# Fitting a nanobody to a VOC domain-containing protein

The nanobody covers a largely hydrophobic surface of its target, a VOC domain-containing protein, where loops bearing proline and tryptophan lie beside strand residues such as leucine and tyrosine. All structures and binding changes here are computed, not measured.

Target sequence: MNLNQITVAVTDVPRAIRFYQQLGLQLIVESLPDYARFCCPDGQASFSLSRAEQVPASQTLIYFECAELDQTVARLQAQGIEFSMLPTDQPWLWREAYLQDPDGNPLCLYHAGENRLNPPWRLN

Starting nanobody: QLQLVESGGGLVQAGGSMRLSCAASGSITSKMMGWHRQAPGKQRELVAAIIRDFIKYDDSVKGRFTISRDNTKNTVYLQMNSLKVEDTAVYYCARDIQEIAFLTYWGQGTQVTVSS

Predicted structure:
């Protein structure tokens, strides 16, 4: 199996399209006002938006890997995107920044290199 | 509810040594534990982390600081040797169960002051 597609609920699909395009996703399918799908240009994953009347609090955290995390975060801040945590080295050997989409869906932009799949404490 | 209590901080002269302790209210076995520090006007930064047999140090403290753990006492230690004025900070014990930064458990912190 290969996990390569996620759909998130948003209350306003056009607004969410603008946000995820700012993040760097490329819009590939659109059915307004109900649906959009993006590709992630640095890989093979896709990402979709589905209109919902309400977006309840979610504990699901969605991660986007960045080759140049600090540069990406600086660019997004200059465009007015707010981060709840700026790029920070974590004890699990990832570098991470945290934010939310316009509906409060939690997101993490990160860089992990070899430590994404092969941390020193990996179970064999 | 997990609690982390740091102790052992205080005033020390440059070149001196100090040992910090962090007592956890629950098991620390197989958990990622760490020490972070925050100097005035600076971001909190990782100093050392330990999980199982893996240990990571910030480059600024390698060779001077040693992290260790006693799983039977649910306690993590930071031995700080050859202390420098730039090591002055509040030191925080941390526990990371889920590898999600806003879910990290923090102690209240202990002040370490290194005088010249």
């Amino acid at each position: 199996m290969n996990l390569n597609q996620i759909t998130v609920a948003v209350t306003d699909v056009p607004r969410a399209i603008r946000f995820y395009q700012q993040l760097g996703l490329q819009l590939i399918v659109e059915s307004l006002p109900d649906y959009a799908r993006f590709c992630c240009p640095d890989g093979q994953a896709s990402f979709s938006l589905s209109r919902a009347e309400q977006v309840p609090a979610s504990q699901t955290l969605i991660y986007f890997e960045c080759a140049e995390l600090d540069q990406t975060v600086a660019r997004l801040q200059a465009q007015g995107i707010e981060f709840s945590m700026l790029p920070t080295d974590q004890p699990w050997l990832w570098r991470e920044a945290y934010l939310q989409d316009p509906d409060g869906n939690p997101l993490c932009l990160y860089h992990a290199g070899e430590n994404r799949l092969n941390p020193p404490w990996r179970l064999n | 509810q997990l609690q982390l209590v740091e102790s052992g901080g205080g005033l020390v002269q440059a070149g001196g040594s100090m040992r910090l302790s962090c007592a956890a209210s629950g098991s620390i076995t197989s958990k990622m534990m760490g020490w972070h520090r925050q100097a005035p006007g600076k971001q909190r930064e990782l100093v050392a982390a330990i999980i199982r047999d893996f240990i990571k140090y910030d480059d600024s403290v390698k060779g001077r600081f040693t992290i260790s753990r006693d799983n039977t006492k649910n306690t993590v230690y930071l031995q700080m040797n050859s202390l420098k004025v730039e090591d002055t900070a509040v030191y925080y014990c941390a526990r990371d169960i889920q590898e999600i930064a806003f879910l990290t458990y923090w102690g209240q912190g202990t002040q370490v002051t290194v005088s010249s």

Numbering runs sequentially along each chain, without an antibody scheme. In the starting model, binder Met32 in CDR1 rests against target Pro91, Trp92 and Trp121, and framework Leu46 also meets that proline. CDR2 covers target Pro91, Leu93, Pro120 and Trp121, while CDR3 reaches target Leu61, Met85, Trp92 and Tyr98. Each trial mutates the template, meaning the best design so far, and is compared with it.

## Trial 1: A49W and I51Y

The CDR2 mutations A49W and I51Y give a large predicted loss. In the template, binder Ala49 lies against target Pro91, and binder Ile51 against target Trp121. The variant cannot be placed reliably, so crowding by the bigger rings is only a guess.

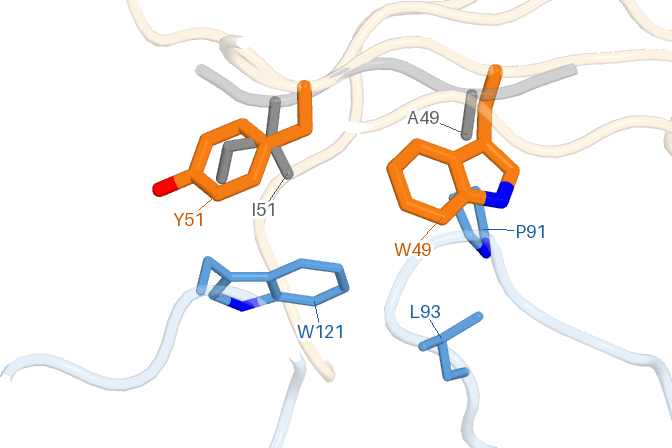
A49W and I51Y are shown near target Pro91, Leu93 and Trp121, with old side chains gray, new ones orange and target residues blue. Only one of the repeated predictions is pictured each time, with dashes for its possible hydrogen bonds; the text goes by what most predictions agree on, which may be fewer bonds.

## Trial 2: Q98E and F102Y

Together, Q98E and F102Y in CDR3 are predicted to strengthen binding. Binder residue 98 makes no lasting contact in either form, while binder Tyr102 keeps the phenylalanine's packing against target Tyr98 and adds a hydroxyl. These contacts do not explain the gain. Both mutations enter the template.

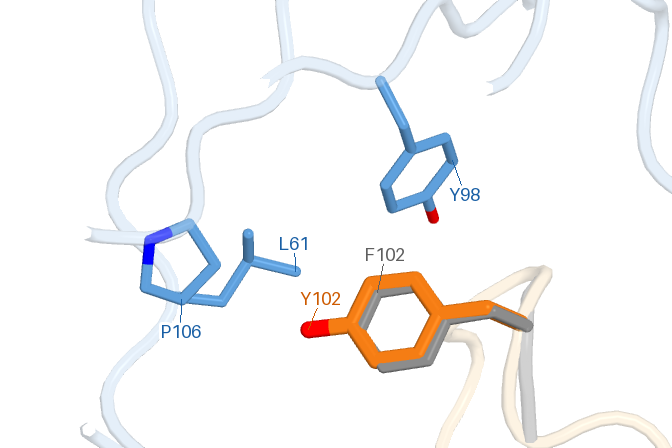
F102Y is shown with target Leu61, Tyr98 and Pro106.

## Trial 3: D96M and Y102W

D96M with Y102W brings a predicted loss. Binder residue 96 shifts from target Trp92 to Pro91, and the larger ring at 102 reaches target Leu61 as well as Tyr98. Binder Glu98 picks up target Trp92 and Trp121, but binder Lys56 and Glu99 lose their packing, so the rearrangement may cost more than it returns.

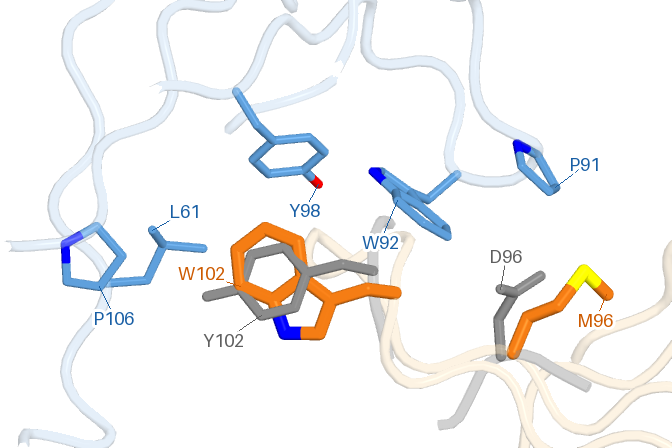
D96M and Y102W appear with target Leu61, Pro91, Trp92 and Tyr98.

## Trial 4: I51F and A101V

I51F and A101V are predicted to weaken binding greatly, and no dependable pose emerges. Binder Ile51 normally meets target Trp121, while binder Ala101 fits against target Met85 and Tyr98, its backbone hydrogen-bonded to that tyrosine. Either site may lack room for added bulk.

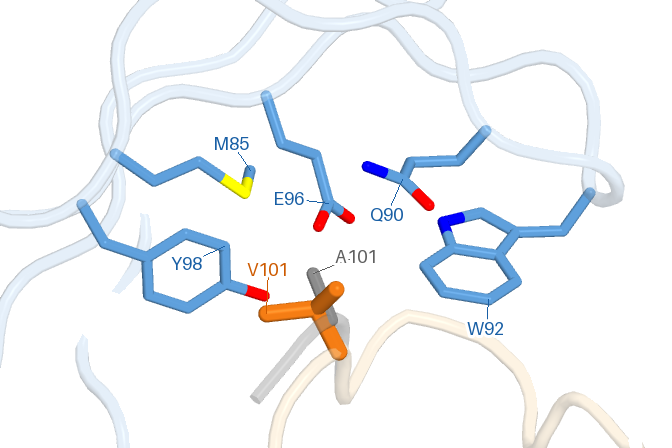
A101V is drawn among target Met85, Trp92 and Tyr98.

## Trial 5: K56L and E99G

For K56L with E99G, the predicted loss is large. In CDR2, Leu56 keeps target Leu93 and adds Pro91. Binder Gly99 gains a backbone hydrogen bond to target Tyr63 but gives up Trp92, while binder Glu98 engages target Trp92 and Trp121. The added contacts do not account for a loss; perhaps glycine leaves CDR3 too flexible.

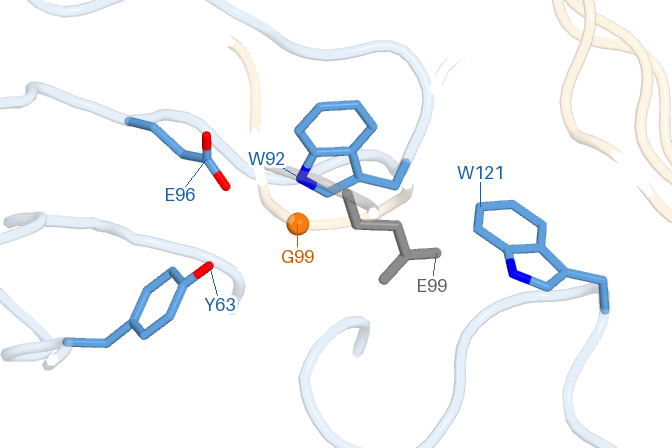
E99G is shown with target Tyr63, Trp92 and Trp121.

## Trial 6: A101T and Y102V

Pairing A101T with Y102V produces a large predicted loss. Both original binder residues lean on target Tyr98, and the variant's placement is uncertain. Branched side chains might disturb the backbone hydrogen bond at 101, and valine also removes the aromatic face at 102.

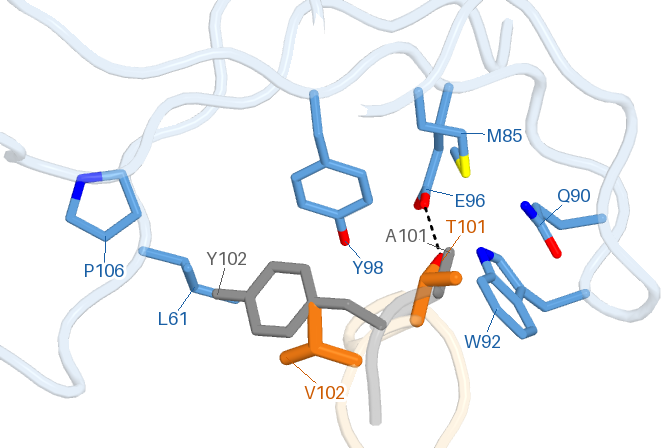
A101T and Y102V appear beside target Leu61, Met85 and Tyr98.

## Trial 7: E99M and I100V

E99M and I100V are predicted to weaken binding sharply. Binder residue 99 still touches target Trp92, and binder residue 100, now a carbon smaller, still touches target Leu61. The unchanged partners leave this result unexplained.

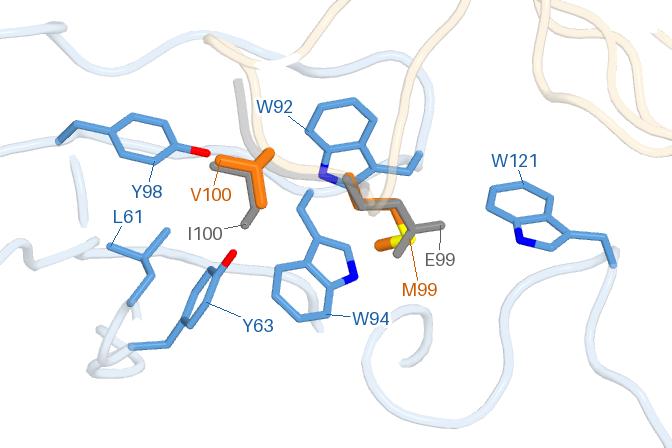
E99M and I100V are drawn with target Leu61, Tyr63 and Trp92.

## Trial 8: M32L and F54Y

With M32L and F54Y, the result is a predicted loss. Binder Leu32 holds target Pro91 and Trp92 but loses Trp121, possibly because it lacks methionine's reach. In CDR2, Tyr54 retains the phenylalanine's contacts with target Leu93, Pro120 and Trp121, though its hydroxyl may suit this nonpolar patch poorly.

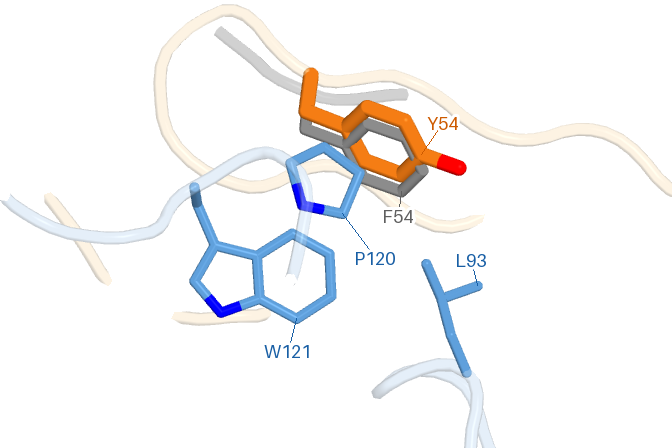
F54Y is shown against target Leu93, Pro120 and Trp121.

## Trial 9: F54K and D96R

F54K plus D96R gives a large predicted loss, with no trustworthy pose. Positive charges replace both the binder ring that covers target Leu93, Pro120 and Trp121 and the aspartate beside target Trp92. Exchanging that ring for lysine plausibly sacrifices hydrophobic packing, but neither mutation is tested alone.

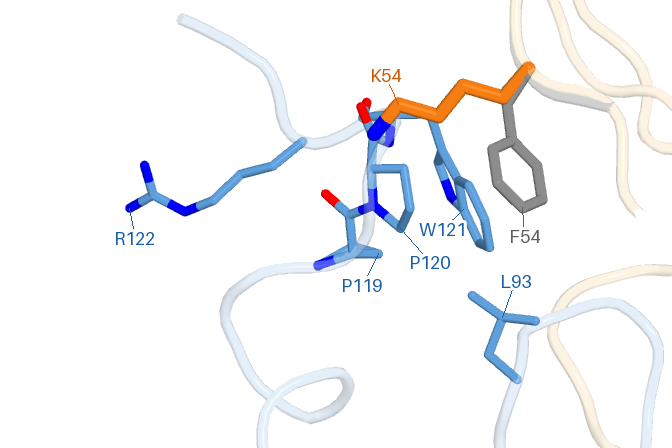
F54K, with the variant laid onto the earlier design's pose, appears near target Leu93, Pro120 and Trp121.

## Trial 10: Y102H and T104V

Y102H and T104V in CDR3 are predicted to weaken binding substantially. In the template, binder Tyr102 rests on target Tyr98, and binder Thr104 only grazes target Trp92. Histidine offers a smaller, more polar ring, but the modelled complex is too uncertain to show what changes.

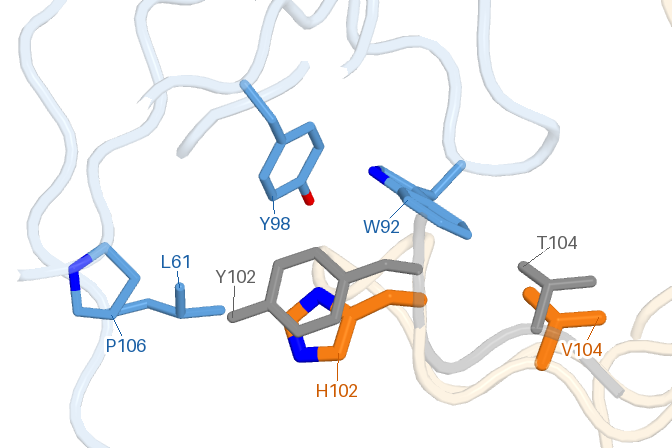
Y102H and T104V are shown with target Leu61, Trp92 and Tyr98.

## Trial 11: D96Y and E99P

D96Y with E99P brings a predicted gain. The binder's acidic residues at these positions touch only target Trp92, whereas its new Tyr96 covers Pro91 too. Binder Pro99 nestles against target Tyr63, Trp92 and Trp94, with backbone hydrogen bonds to target Tyr63 and Tyr98. Binder Glu98 and Ala101 also reach target Trp92, and the glutamate hydrogen-bonds to target Trp121.

Proline packs well against aromatic rings and may also hold CDR3 in a suitable shape, though the credit belongs to the pair. Both mutations are carried forward.

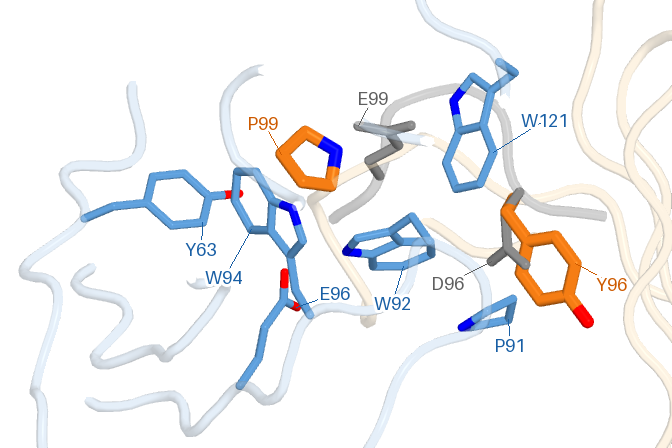
D96Y and E99P are drawn among target Tyr63, Pro91, Trp92 and Trp94.

## Trial 12: I51P and Y102R

I51P and Y102R lead to a large predicted loss, and the binder finds no convincing position. Proline could distort the CDR2 strand where Ile51 meets target Trp121. Arginine puts a charge in place of binder Tyr102, which in this template touches both target Leu61 and Tyr98.

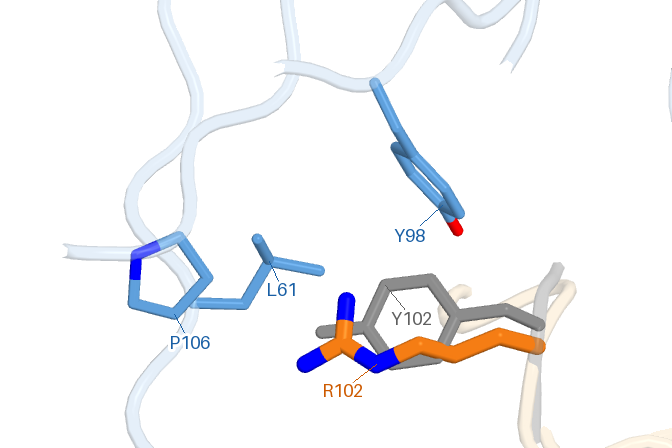
Y102R appears with target Leu61, Tyr98 and Pro106.

## Trial 13: A49V and F54M

Combining A49V and F54M is predicted to weaken binding. Binder Val49 settles onto target Pro91, which alanine only brushes, and binder Arg52 gains a hydrogen bond to the backbone of target Trp121. Binder Met54, however, keeps that tryptophan while losing target Leu93 and Pro120, suggesting that a flexible chain covers this patch less well than a ring.

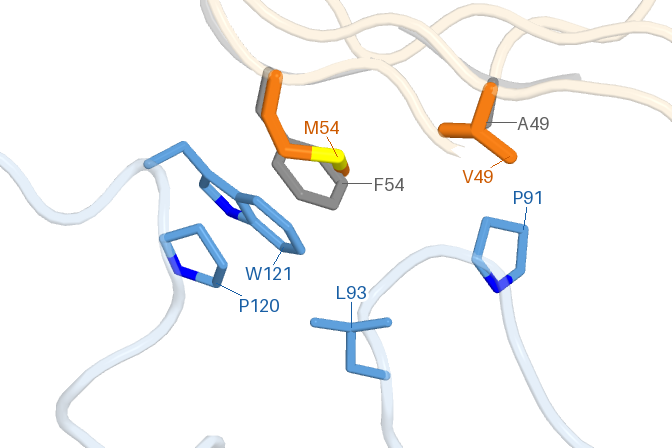
A49V and F54M are shown with target Pro91, Leu93, Pro120 and Trp121.

## Trial 14: F54Q and Y102L

For F54Q with Y102L, the predicted loss is large. Binder Gln54 retains only target Trp121, and binder Leu102 stays on target Tyr98 but trades Leu61 for Met85. Binder Met32 loses target Pro91 and Trp121, and binder Glu98 loses its hydrogen bond. New packing by binder Ile51 and Arg52 apparently cannot make up for removing both rings.

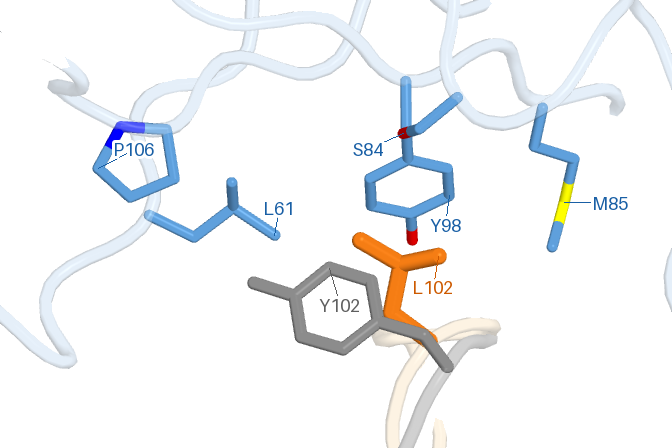
Y102L is drawn beside target Leu61, Met85 and Tyr98.

## Trial 15: R52Y and Y96R

R52Y and Y96R yield a predicted loss. In CDR2, Tyr52 lies against target Trp121, where arginine only skims Trp121 and Leu123. Binder Arg96 keeps target Pro91 and Trp92 and hydrogen-bonds to target Gln90, while binder Ala49 closes onto the proline. The contacts alone offer no reason for the decline.

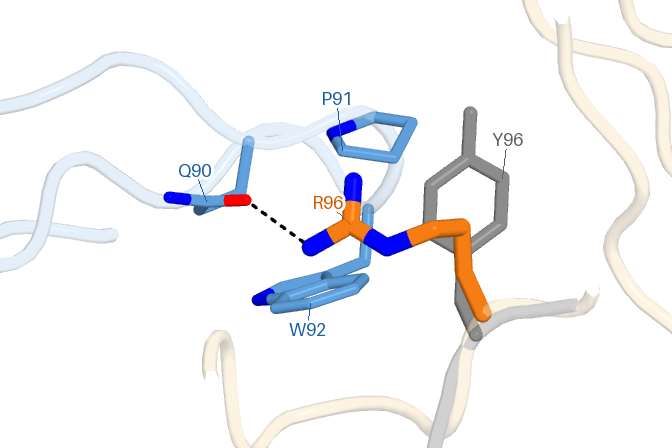
Y96R is shown with target Gln90, Pro91 and Trp92.

## Trial 16: P99W and I100V

P99W and I100V are predicted to weaken binding. Binder Trp99 touches target Trp92 and Trp121 but forfeits proline's backbone hydrogen bonds and its packing with target Tyr63 and Trp94. Binder Val100 adds target Tyr98 to Leu61, yet binder Glu98 disengages and binder Ala101 leaves target Trp92. The bulky indole may disrupt the fit of the whole loop.

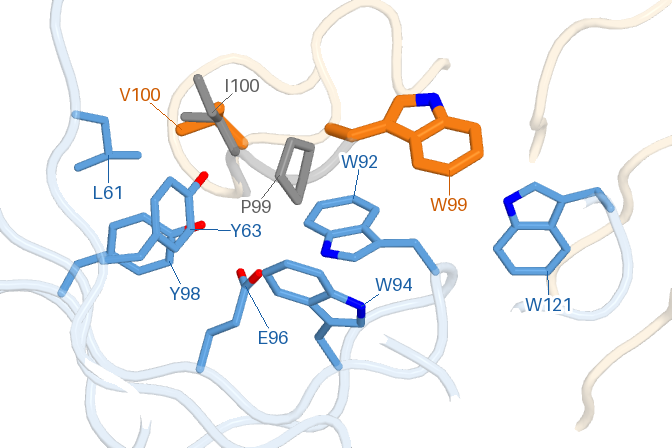
P99W and I100V appear among target Leu61, Tyr63, Trp92, Trp94 and Tyr98.

## Trial 17: M32L and F54V

M32L alongside F54V gives a large predicted loss. Binder Leu32 again misses target Trp121, binder Val54 loses target Leu93, and binder Glu98 drops its hydrogen bond. The steeper fall than in trial 8 suggests that valine replaces the ring poorly, although the templates differ.

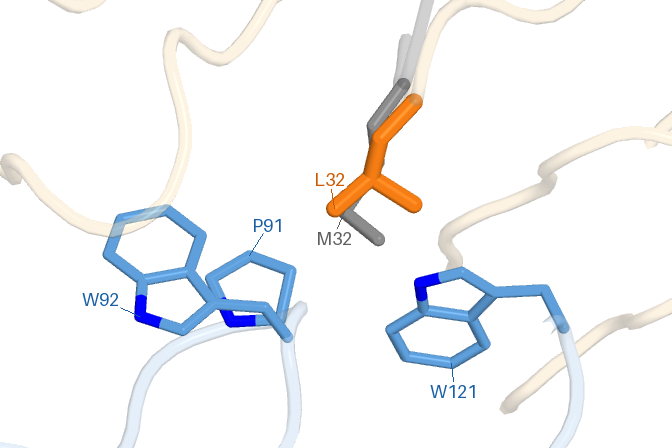
M32L is drawn with target Pro91, Trp92 and Trp121.

## Trial 18: K56L and E98I

K56L and E98I are predicted to strengthen binding. Binder residue 56 moves from target Leu93 to Pro91. Binder Ile98 stays on target Trp92 without the glutamate's hydrogen bond to target Trp121. Nonpolar side chains may be cheaper than charged ones to bury here, and both mutations join the template. Since trial 5 also includes K56L, its loss now looks more likely to stem from the glycine.

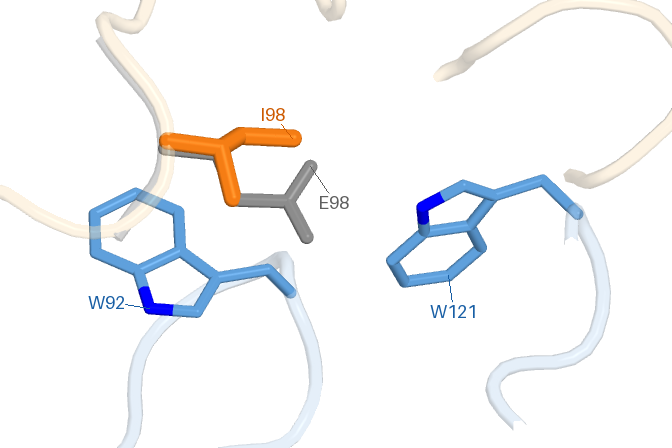
E98I is shown beside target Trp92 and Trp121.

## Trial 19: F54Y and Y96R

F54Y with Y96R results in a large predicted loss. Binder Tyr54 keeps target Pro120 and Trp121 but loses Leu93. Binder Arg96 still meets target Pro91 and Trp92, and binder Ile98 gains target Trp121. Both mutations add polarity against hydrophobic surfaces, which may be the cost.

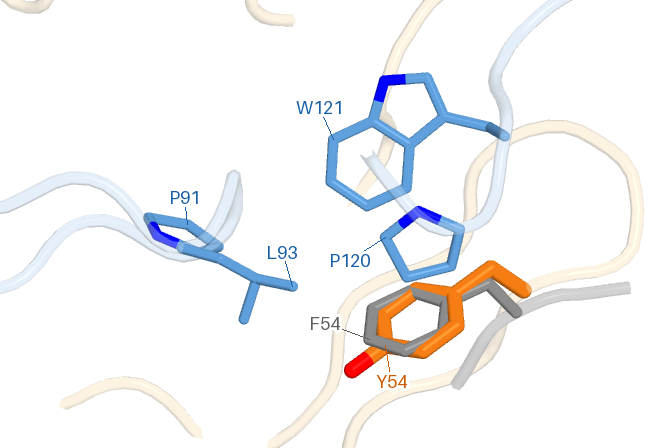
F54Y appears with target Pro91, Leu93, Pro120 and Trp121.

## The final design

The best design is the template from trial 18. It carries K56L, D96Y, Q98I, E99P and F102Y relative to the start, with a large predicted gain in binding and a confidently modelled interface.

Final nanobody: QLQLVESGGGLVQAGGSMRLSCAASGSITSKMMGWHRQAPGKQRELVAAIIRDFILYDDSVKGRFTISRDNTKNTVYLQMNSLKVEDTAVYYCARYIIPIAYLTYWGQGTQVTVSS

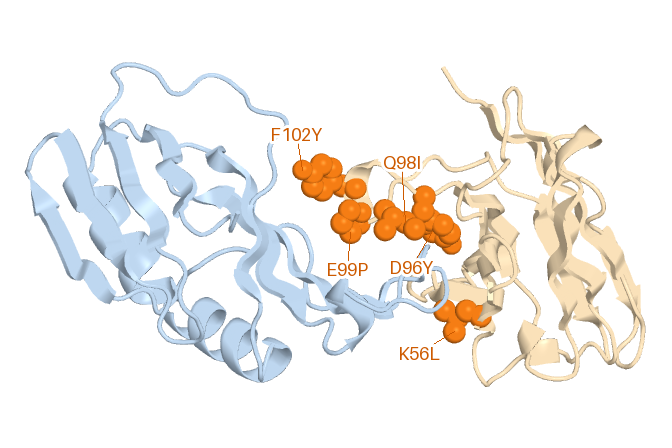
The whole final complex shows the target in pale blue and the binder in pale orange, with side chains that differ from the start as orange spheres.

## What this target wants

The predictions favor hydrophobic cover for target Pro91, Trp92 and Trp121. On the binder, that means methionine at 32, leucine at 46 and 56, isoleucine at 51 and 98, and tyrosine at 96. Phenylalanine at 54 spans target Leu93, Pro120 and Trp121, while binder Arg52 hydrogen-bonds to that tryptophan's backbone.

Around target Leu61, Tyr63 and Tyr98, they favor a CDR3 with proline at 99, isoleucine at 100, a small alanine at 101 and tyrosine at 102, anchored by backbone hydrogen bonds from 99 and 101.

They disfavor designs that replace binder Met32, Phe54 or Tyr102, enlarge 49 or 101, shorten 100, put an aromatic or proline at 51, or put arginine at 96. Because every mutation comes paired with another, these individual preferences are inferences. Extra contacts alone often fail to bring a predicted gain, and the favored designs keep the existing aromatic packing while trading charged side chains at the interface for well-fitting uncharged ones.